Engineer: The starting design is a nanobody against a putative pterin-4-alpha-carbinolamine dehydratase from Actinomycetes.

The target sequence is MNDSKQILTADEITAAALPQWRHAEGALHVTYATGDFATGLALVDRIGEAAEAADHHPDLHLTYPTVSVTLTSHDAGGVTRRDVDMARRIDEFAAAAGVGTAEGA

The nanobody starts as EVQLVESGGGLVQPGGSLRLSCAASGFLFLPFNMSWVRQAPGKGLEWVATINANGDRIDYVDSVKGRFTISRDNAKKSLYLQMNSLRAEDTAVYYCAKTYGLRLEILYRGQGTLVTVSS

Backbone model:
């Protein structure tokens, strides 16, 4: 029933309960307020390990005080369950680091 | 490939000292909290000490405060544990660990180095 390449509707994405993520332009977006570069780099490393294990890779932007993440499934042309599952994992990594989101992103 | 290699363990009398070293390779050492954990014979893992990336936040389990000193050398990608005033209850295999987050999740650890404190 659920194909890993099936594009999710906006209603399905809303039902997935990702309150920190913004769905726009066929992708999921978040920006975390990491506060310093070491915290952000550790978060990026943790995300990278999970992405390799899942064979599903986000776009990451690391700046001194933030990490921004973009998730989409290029092979499907939109947001799939793979993106939602990875977004949940990334929220867990940020929470484990005591990091919240950066408002105004 | 991530590798953490501990050394410096051995047999020592109560009251003695040992310095453990851990050489890290295969990952970016600088941004990570590093920890020492230990496992006494027949027991589970026990957290001992943690040092953050910059070395300005250091925490110890109460039983080793004042006796053990954790340090790191980021240029050499090395972690150290200076153990003074050793007691029999410090006998354990000591592991160097790359840890993550406020709950100190162990991402990687080495094979360990045995410390035996005995008369």
């Amino acid at each position: 029933m659920n194909d890993s390449k099936q594009i999710l509707t906006a209603d399905e994405i809303t039902a997935a309960a990702l309150p920190q993520w913004r769905h726009a332009e066929g992708a999921l977006h978040v920006t975390y307020a990491t506060g310093d570069f070491a915290t952000g780099l550790a978060l990026v490393d943790r995300i990278g390990e999970a992405a390799e294990a899942a064979d599903h890779h986000p776009d990451l932007h690391l700046t001194y005080p933030t990490v921004s993440v973009t998730l989409t499934s290029h092979d499907a042309g939109g947001v799939t369950r793979r993106d939602v599952d990875m977004a949940r994992r990334i929220d867990e990594f940020a929470a484990a680091a005591g990091v919240g989101t950066a408002e105004g992103a | 490939e991530v590798q953490l290699v501990e050394s410096g363990g051995g047999l020592v009398q109560p009251g003695g000292s040992l310095r453990l070293s851990c050489a890290a390779s295969g990952f970016l050492f600088l941004p990570f909290n590093m920890s020492w954990v230990r496992q006494a014979p027949g027991k589970g893992l026990e957290w001992v000490a943690t040092i953050n990336a910059n070395g300005d936040r250091i925490d110890y389990v109460d039983s080793v405060k004042g006796r053990f000193t954790i340090s790191r050398d980021n240029a050499k990608k090395s972690l150290y544990l200076q153990m003074n005033s050793l007691r029999a209850e410090d006998t354990a295999v000591y592991y160097c660990a790359k840890t993550y987050g406020l709950r100190l999740e162990i991402l990687y650890r080495g094979q360990g180095t045995l410390v035996t404190v005995s008369s």

How does it sit?

Analyst: Its CDR1 and CDR3 loops rest on a mostly helical surface. In CDR1, L28, P31 and F32 cover target A38, L41, A42 and D45. In CDR3, Y100 and L102 reach the target stretch from F93 to G98, and L107 lies against target R46. Binder K98 forms salt bridges with target D45 and E49, binder E105 forms one with R46, and binder Y108 hydrogen-bonds to E49. Numbering is sequential along each chain, with no antibody scheme. All structures and binding effects here are computed, and none comes from a laboratory measurement.

Engineer: The first round is L28T. What happens when the leucine touching target L41 becomes threonine?

Analyst: Predicted binding is essentially unchanged, and the starting design remains the parent, the best design so far on which each substitution is made. Threonine makes no lasting contact with the target, so the L41 contact seems dispensable in this design.

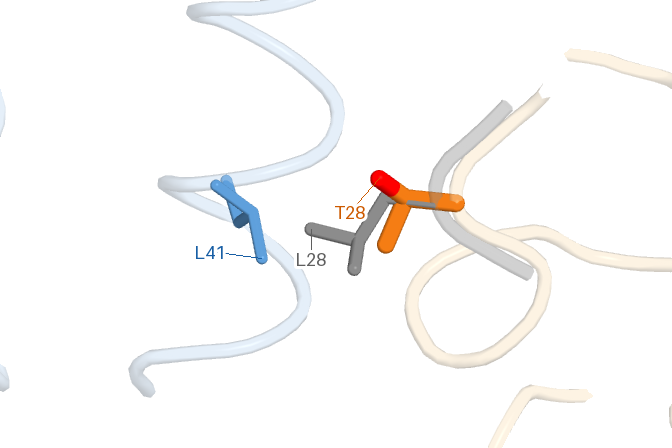
L28T beside target L41, with the old side chain in gray, the new one in orange and target residues in blue. Each close-up shows one of several predicted models, with close polar atoms joined by dashes; some don't hold up in repeat predictions, and the text doesn't count them.

Engineer: Binder L30, also in CDR1, has no consistent partner on the target. What does L30F do?

Analyst: It is predicted to boost binding greatly, and this variant becomes the parent. F30 rests against target A38. Alanine's small side chain leaves the helix surface accessible, and a broad aromatic ring probably covers nonpolar area that leucine misses.

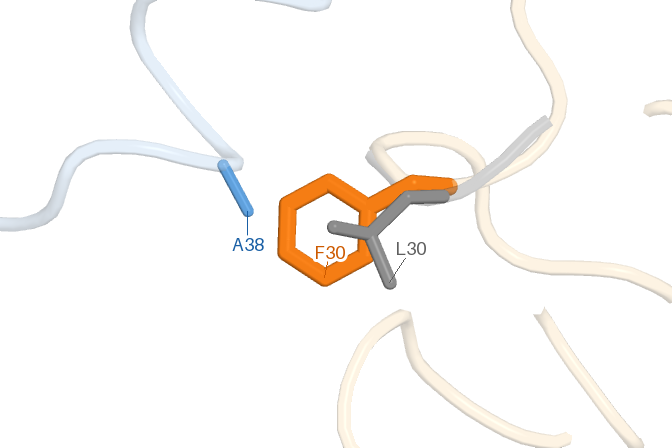
L30F shown with target A38.

Engineer: Next door, binder P31 now touches target A38, L41 and A42. How does P31L fare?

Analyst: Computed binding goes down sharply. The variant has no reliable placement on the target, so its contacts cannot be described. Proline is compact and restricts the backbone, and leucine may both crowd the helix and loosen the loop.

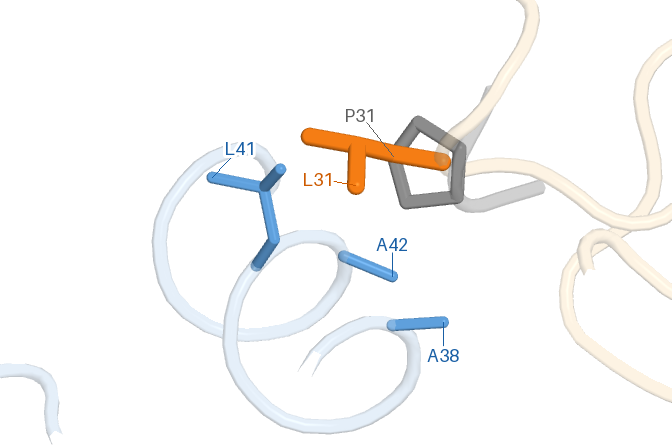
P31L laid onto the parent's pose, with target A38, L41 and A42.

Engineer: What about L28Q, which puts glutamine where binder L28 meets target L41?

Analyst: Predicted binding is reduced, so leucine stays. Glutamine fails to hold the L41 contact, plausibly because its polar amide is a poor partner for a hydrocarbon side chain. Threonine loses that contact without penalty, though on a different parent, so the lost contact alone does not explain the result.

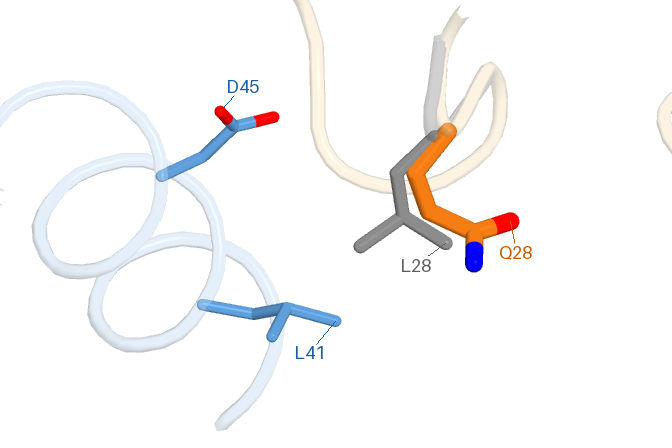
L28Q with target L41 and D45.

Engineer: P31S puts a small polar residue in place of the proline against target A38, L41 and A42. What follows?

Analyst: A large drop in predicted binding, with no dependable bound arrangement. Serine is unlikely to crowd anything, so excess size cannot be the whole problem at this position. Proline's stiffness or its nonpolar ring probably matters.

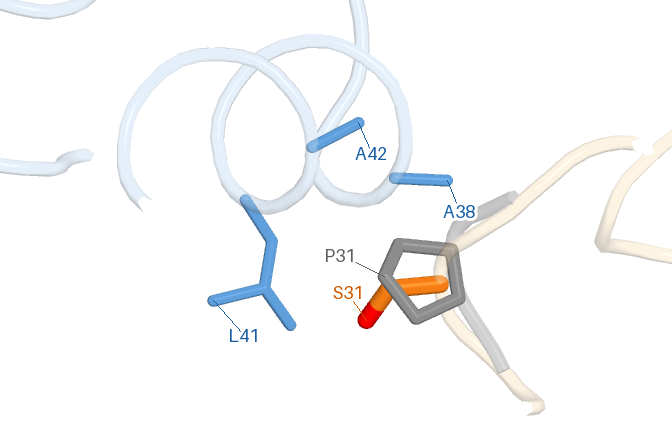
P31S overlaid on the parent's pose, beside target A38, L41 and A42.

Engineer: In CDR3, L102 makes a backbone-to-backbone hydrogen bond with target A96 and lies against target G98. What does L102S give?

Analyst: Predicted binding is greatly reduced, and the nanobody's position becomes uncertain. Serine has the same backbone groups to offer, which suggests that the side chain matters too. Leucine may steady that hydrogen bond by covering the glycine just past the helix.

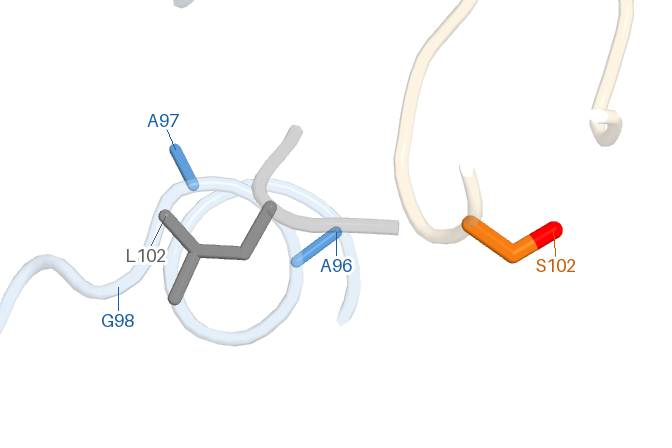
L102S laid onto the parent's pose, with target A96, A97 and G98.

Engineer: Binder G101 only grazes target A96 and A97. How does G101F turn out?

Analyst: It is predicted to diminish binding severely. No trustworthy pose emerges. There may be no room for a ring so close to the helices, or the loop may need a backbone shape that glycine adopts easily. This one variant cannot separate those possibilities.

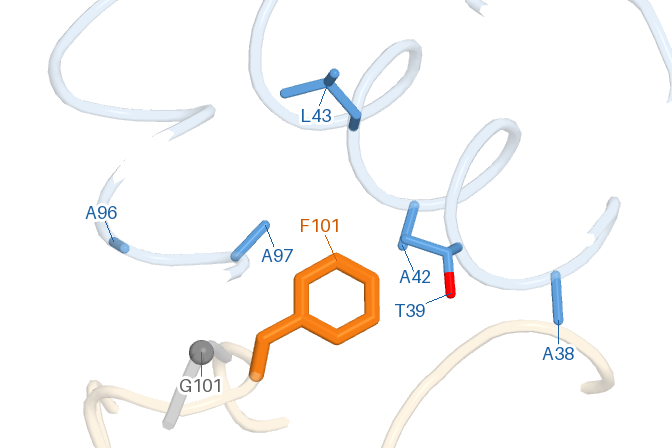
G101F with target A38, T39, A42, L43, A96 and A97.

Engineer: L102K gives a long, charged side chain to the binder position that meets target A96 and G98. What is the effect?

Analyst: Computed binding falls steeply, and the variant cannot be placed with confidence. Length alone apparently does not replace leucine's branched, nonpolar shape, and neither of those target residues has an acidic side chain to pair with lysine.

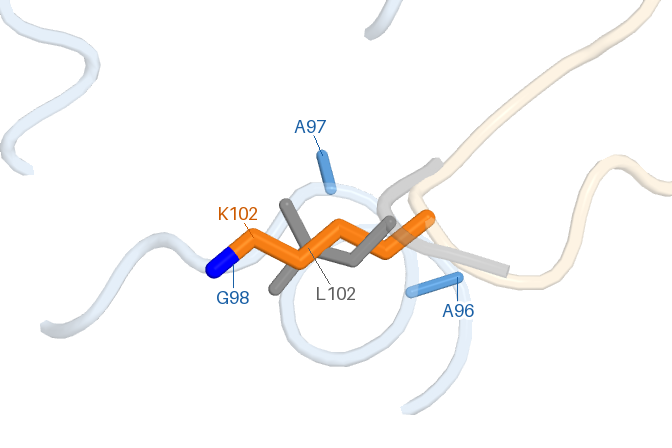
L102K beside target A96, A97 and G98.

Engineer: And P31A, with a methyl group where the proline meets target A38, L41 and A42?

Analyst: Predicted binding is much reduced. Binder A31 still touches L41 but loses A38 and A42. Being small and nonpolar seems insufficient, and the proline ring probably both spans this patch and holds the loop against it.

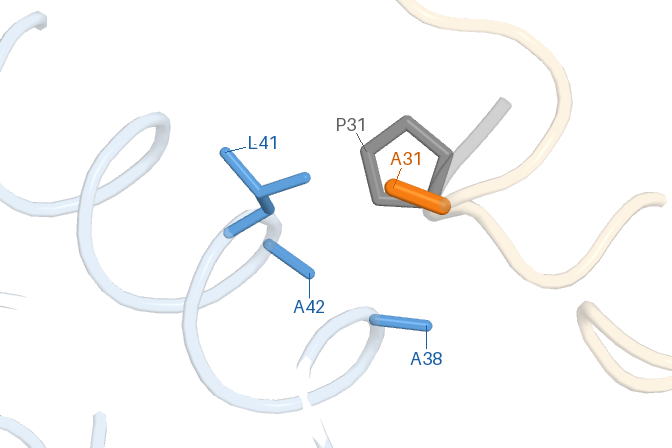
P31A with target A38, L41 and A42.

Engineer: Binder L107 lies along target R46. What comes of L107K?

Analyst: Computed binding goes down by a wide margin, leaving no convincing model of the complex. Leucine can rest against the hydrocarbon part of arginine, whereas lysine brings a positive charge near another. Repulsion is a reasonable inference, along with lost packing.

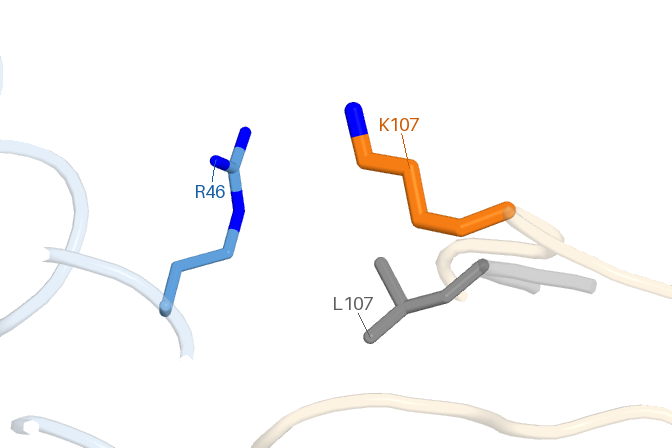
L107K next to target R46.

Engineer: Binder Y100 touches target A42, R46, F93 and A96, and hydrogen-bonds to the backbone of F93. What about Y100L?

Analyst: The substitution is predicted to diminish binding heavily. Where the variant would sit is unclear. Tyrosine bridges two helical stretches of the target, and leucine, which is shorter and has no hydroxyl, probably cannot span the same space or anchor itself there.

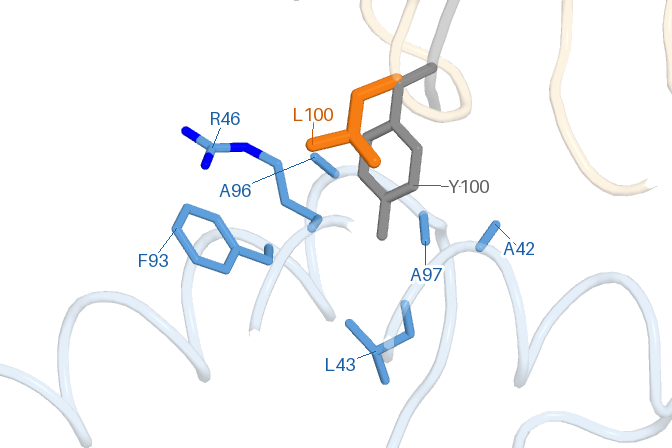
Y100L among target A42, L43, R46, F93, A96 and A97.

Engineer: L102R places arginine where the binder's leucine meets target A96 and G98. How does it compare with the parent?

Analyst: Predicted binding is far lower, with no well-defined pose. Together with serine and lysine, this suggests that a polar or charged side chain is a poor replacement for leucine here.

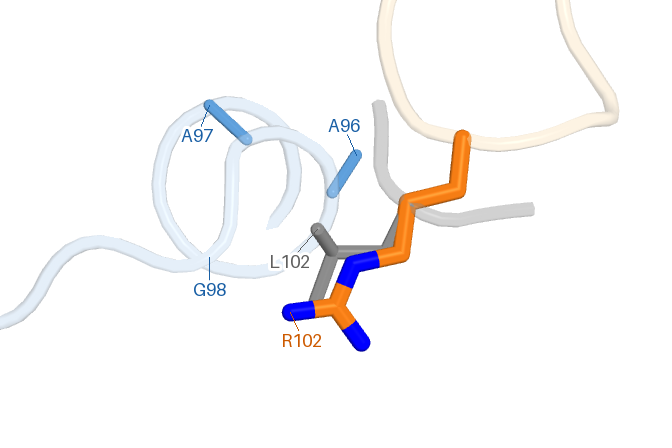
L102R with target A96, A97 and G98.

Engineer: Valine is nonpolar and close to proline in size. What does P31V do at the contact with target A38, L41 and A42?

Analyst: Computed binding drops a long way, and the bound geometry is unresolved. Since similar size and hydrophobicity do not suffice, proline's particular shape and backbone constraint look like the important features.

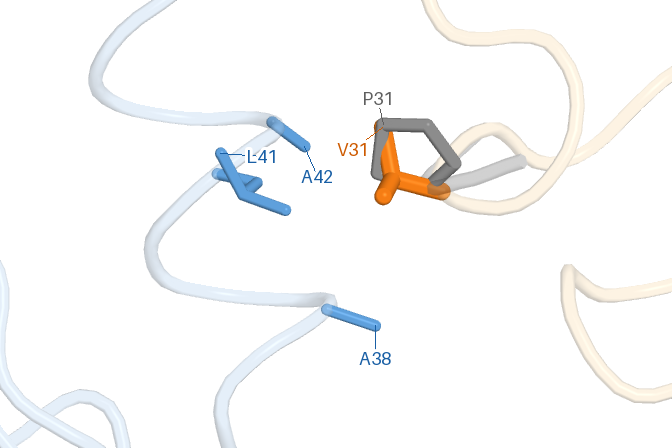
P31V beside target A38, L41 and A42.

Engineer: Binder F32 sits against target A42 and D45. F32Y adds a hydroxyl to its ring. What is the result?

Analyst: Predicted binding is improved, and the new parent carries L30F+F32Y. Tyrosine keeps both contacts and adds a hydrogen bond to D45, whose carboxylate is a natural acceptor for a hydroxyl. Elsewhere, the salt bridge between binder E105 and target R46 disappears, so the new bond appears to outweigh any cost of that loss.

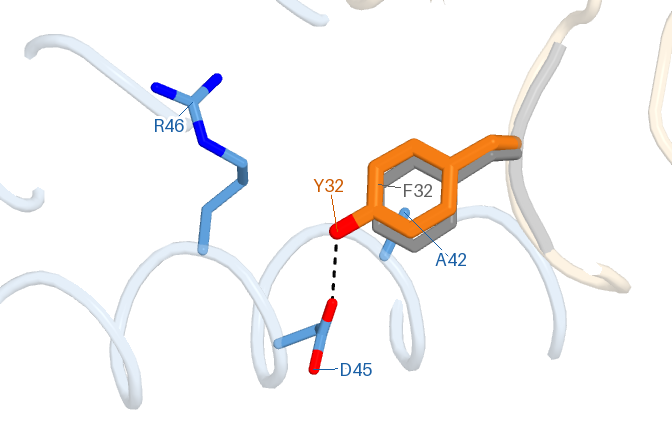
F32Y with target A42, D45 and R46.

Engineer: On this parent, L28W replaces the leucine touching target L41 with tryptophan. How does that go?

Analyst: Computed binding goes down sharply, and the parent stands. Yet W28 touches both L41 and D45 on the target, and binder F30 gains a contact with L41. The contacts do not explain the loss. The bulky ring might strain the loop or hinder solvation of D45, but that is conjecture.

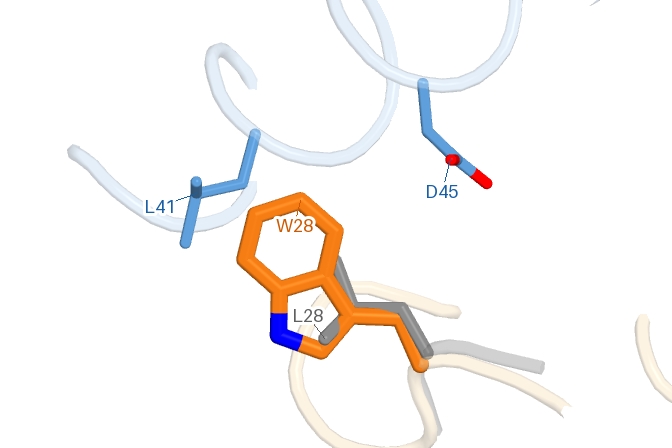
L28W with target L41 and D45.

Engineer: What does L102R do with Y32 present, again replacing the leucine at target A96 and G98?

Analyst: Predicted binding is reduced, though less severely than on the earlier parent. This time arginine retains the backbone hydrogen bond to A96 and the contact with G98. The parents differ only by F32Y, so tyrosine may help hold the complex in place. The unchanged contacts do not reveal why leucine is favored, although partly burying a charge could carry a cost.

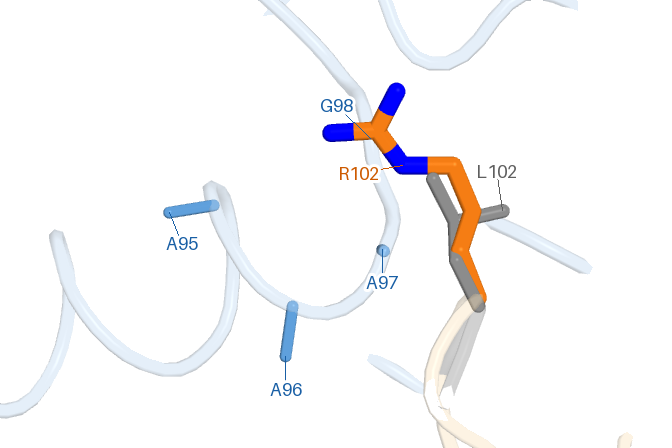
L102R with target A95, A96, A97 and G98.

Engineer: And P31S on this parent, where the proline still meets target A38, L41 and A42?

Analyst: It is again predicted to diminish binding greatly, and no reliable placement results. The neighboring tyrosine apparently cannot make up for what proline supplies.

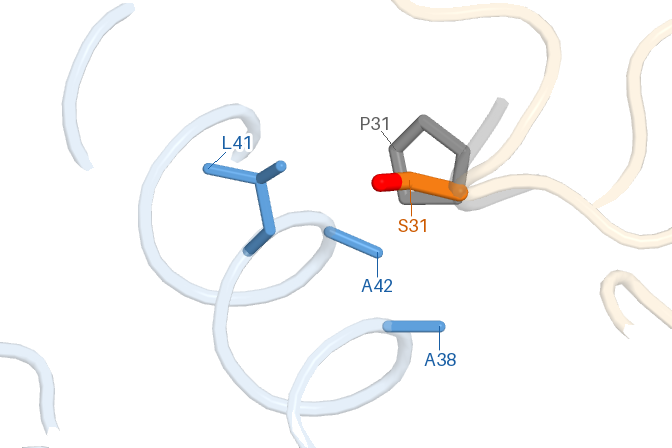
P31S shown with target A38, L41 and A42.

Engineer: L107V shortens the binder side chain against target R46 while keeping it nonpolar. What happens?

Analyst: Computed binding goes down, so leucine is kept. Valine only brushes R46, which suggests that reach matters. The loss is milder than with lysine, as would fit an extra penalty for positive charge, though the parents differ.

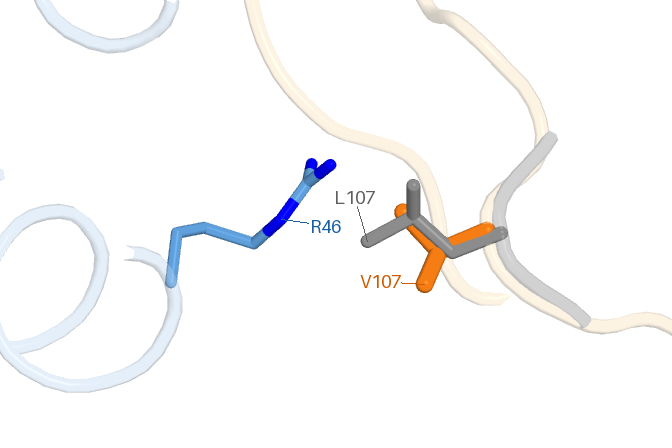
L107V beside target R46.

Engineer: Which design comes out best overall?

Analyst: The one carrying L30F+F32Y, whose predicted binding is greatly improved over the start. Its modelled interface has moderate confidence.

Its sequence is EVQLVESGGGLVQPGGSLRLSCAASGFLFFPYNMSWVRQAPGKGLEWVATINANGDRIDYVDSVKGRFTISRDNAKKSLYLQMNSLRAEDTAVYYCAKTYGLRLEILYRGQGTLVTVSS

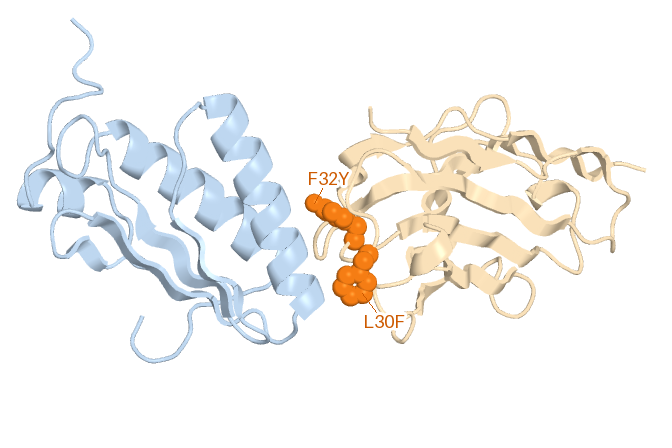
The whole final complex, with the target in pale blue, the binder in pale orange and the side chains changed by L30F+F32Y as orange spheres.

Engineer: What does this target want from a binder?

Analyst: The predictions favor close, mostly nonpolar packing on its helices, secured by hydrogen bonds. In CDR1, that means phenylalanine at 30 over target A38, proline at 31 against A38, L41 and A42, and tyrosine at 32 bonding to D45. Leucine suits binder position 28 beside target L41, though threonine is tolerated in the starting design.

In CDR3, they favor tyrosine at 100 bridging the helices and bonding to the backbone of target F93, glycine at 101, leucine at 102 by target A96 and G98, and leucine at 107 reaching target R46. The starting salt bridges are not among the final design's main contacts.

They argue against replacing binder P31 or losing the ring and hydroxyl of Y100. They also disfavor bulk at 101, tryptophan or glutamine at 28, polar or positively charged side chains at 102, and a shorter or positively charged one at 107.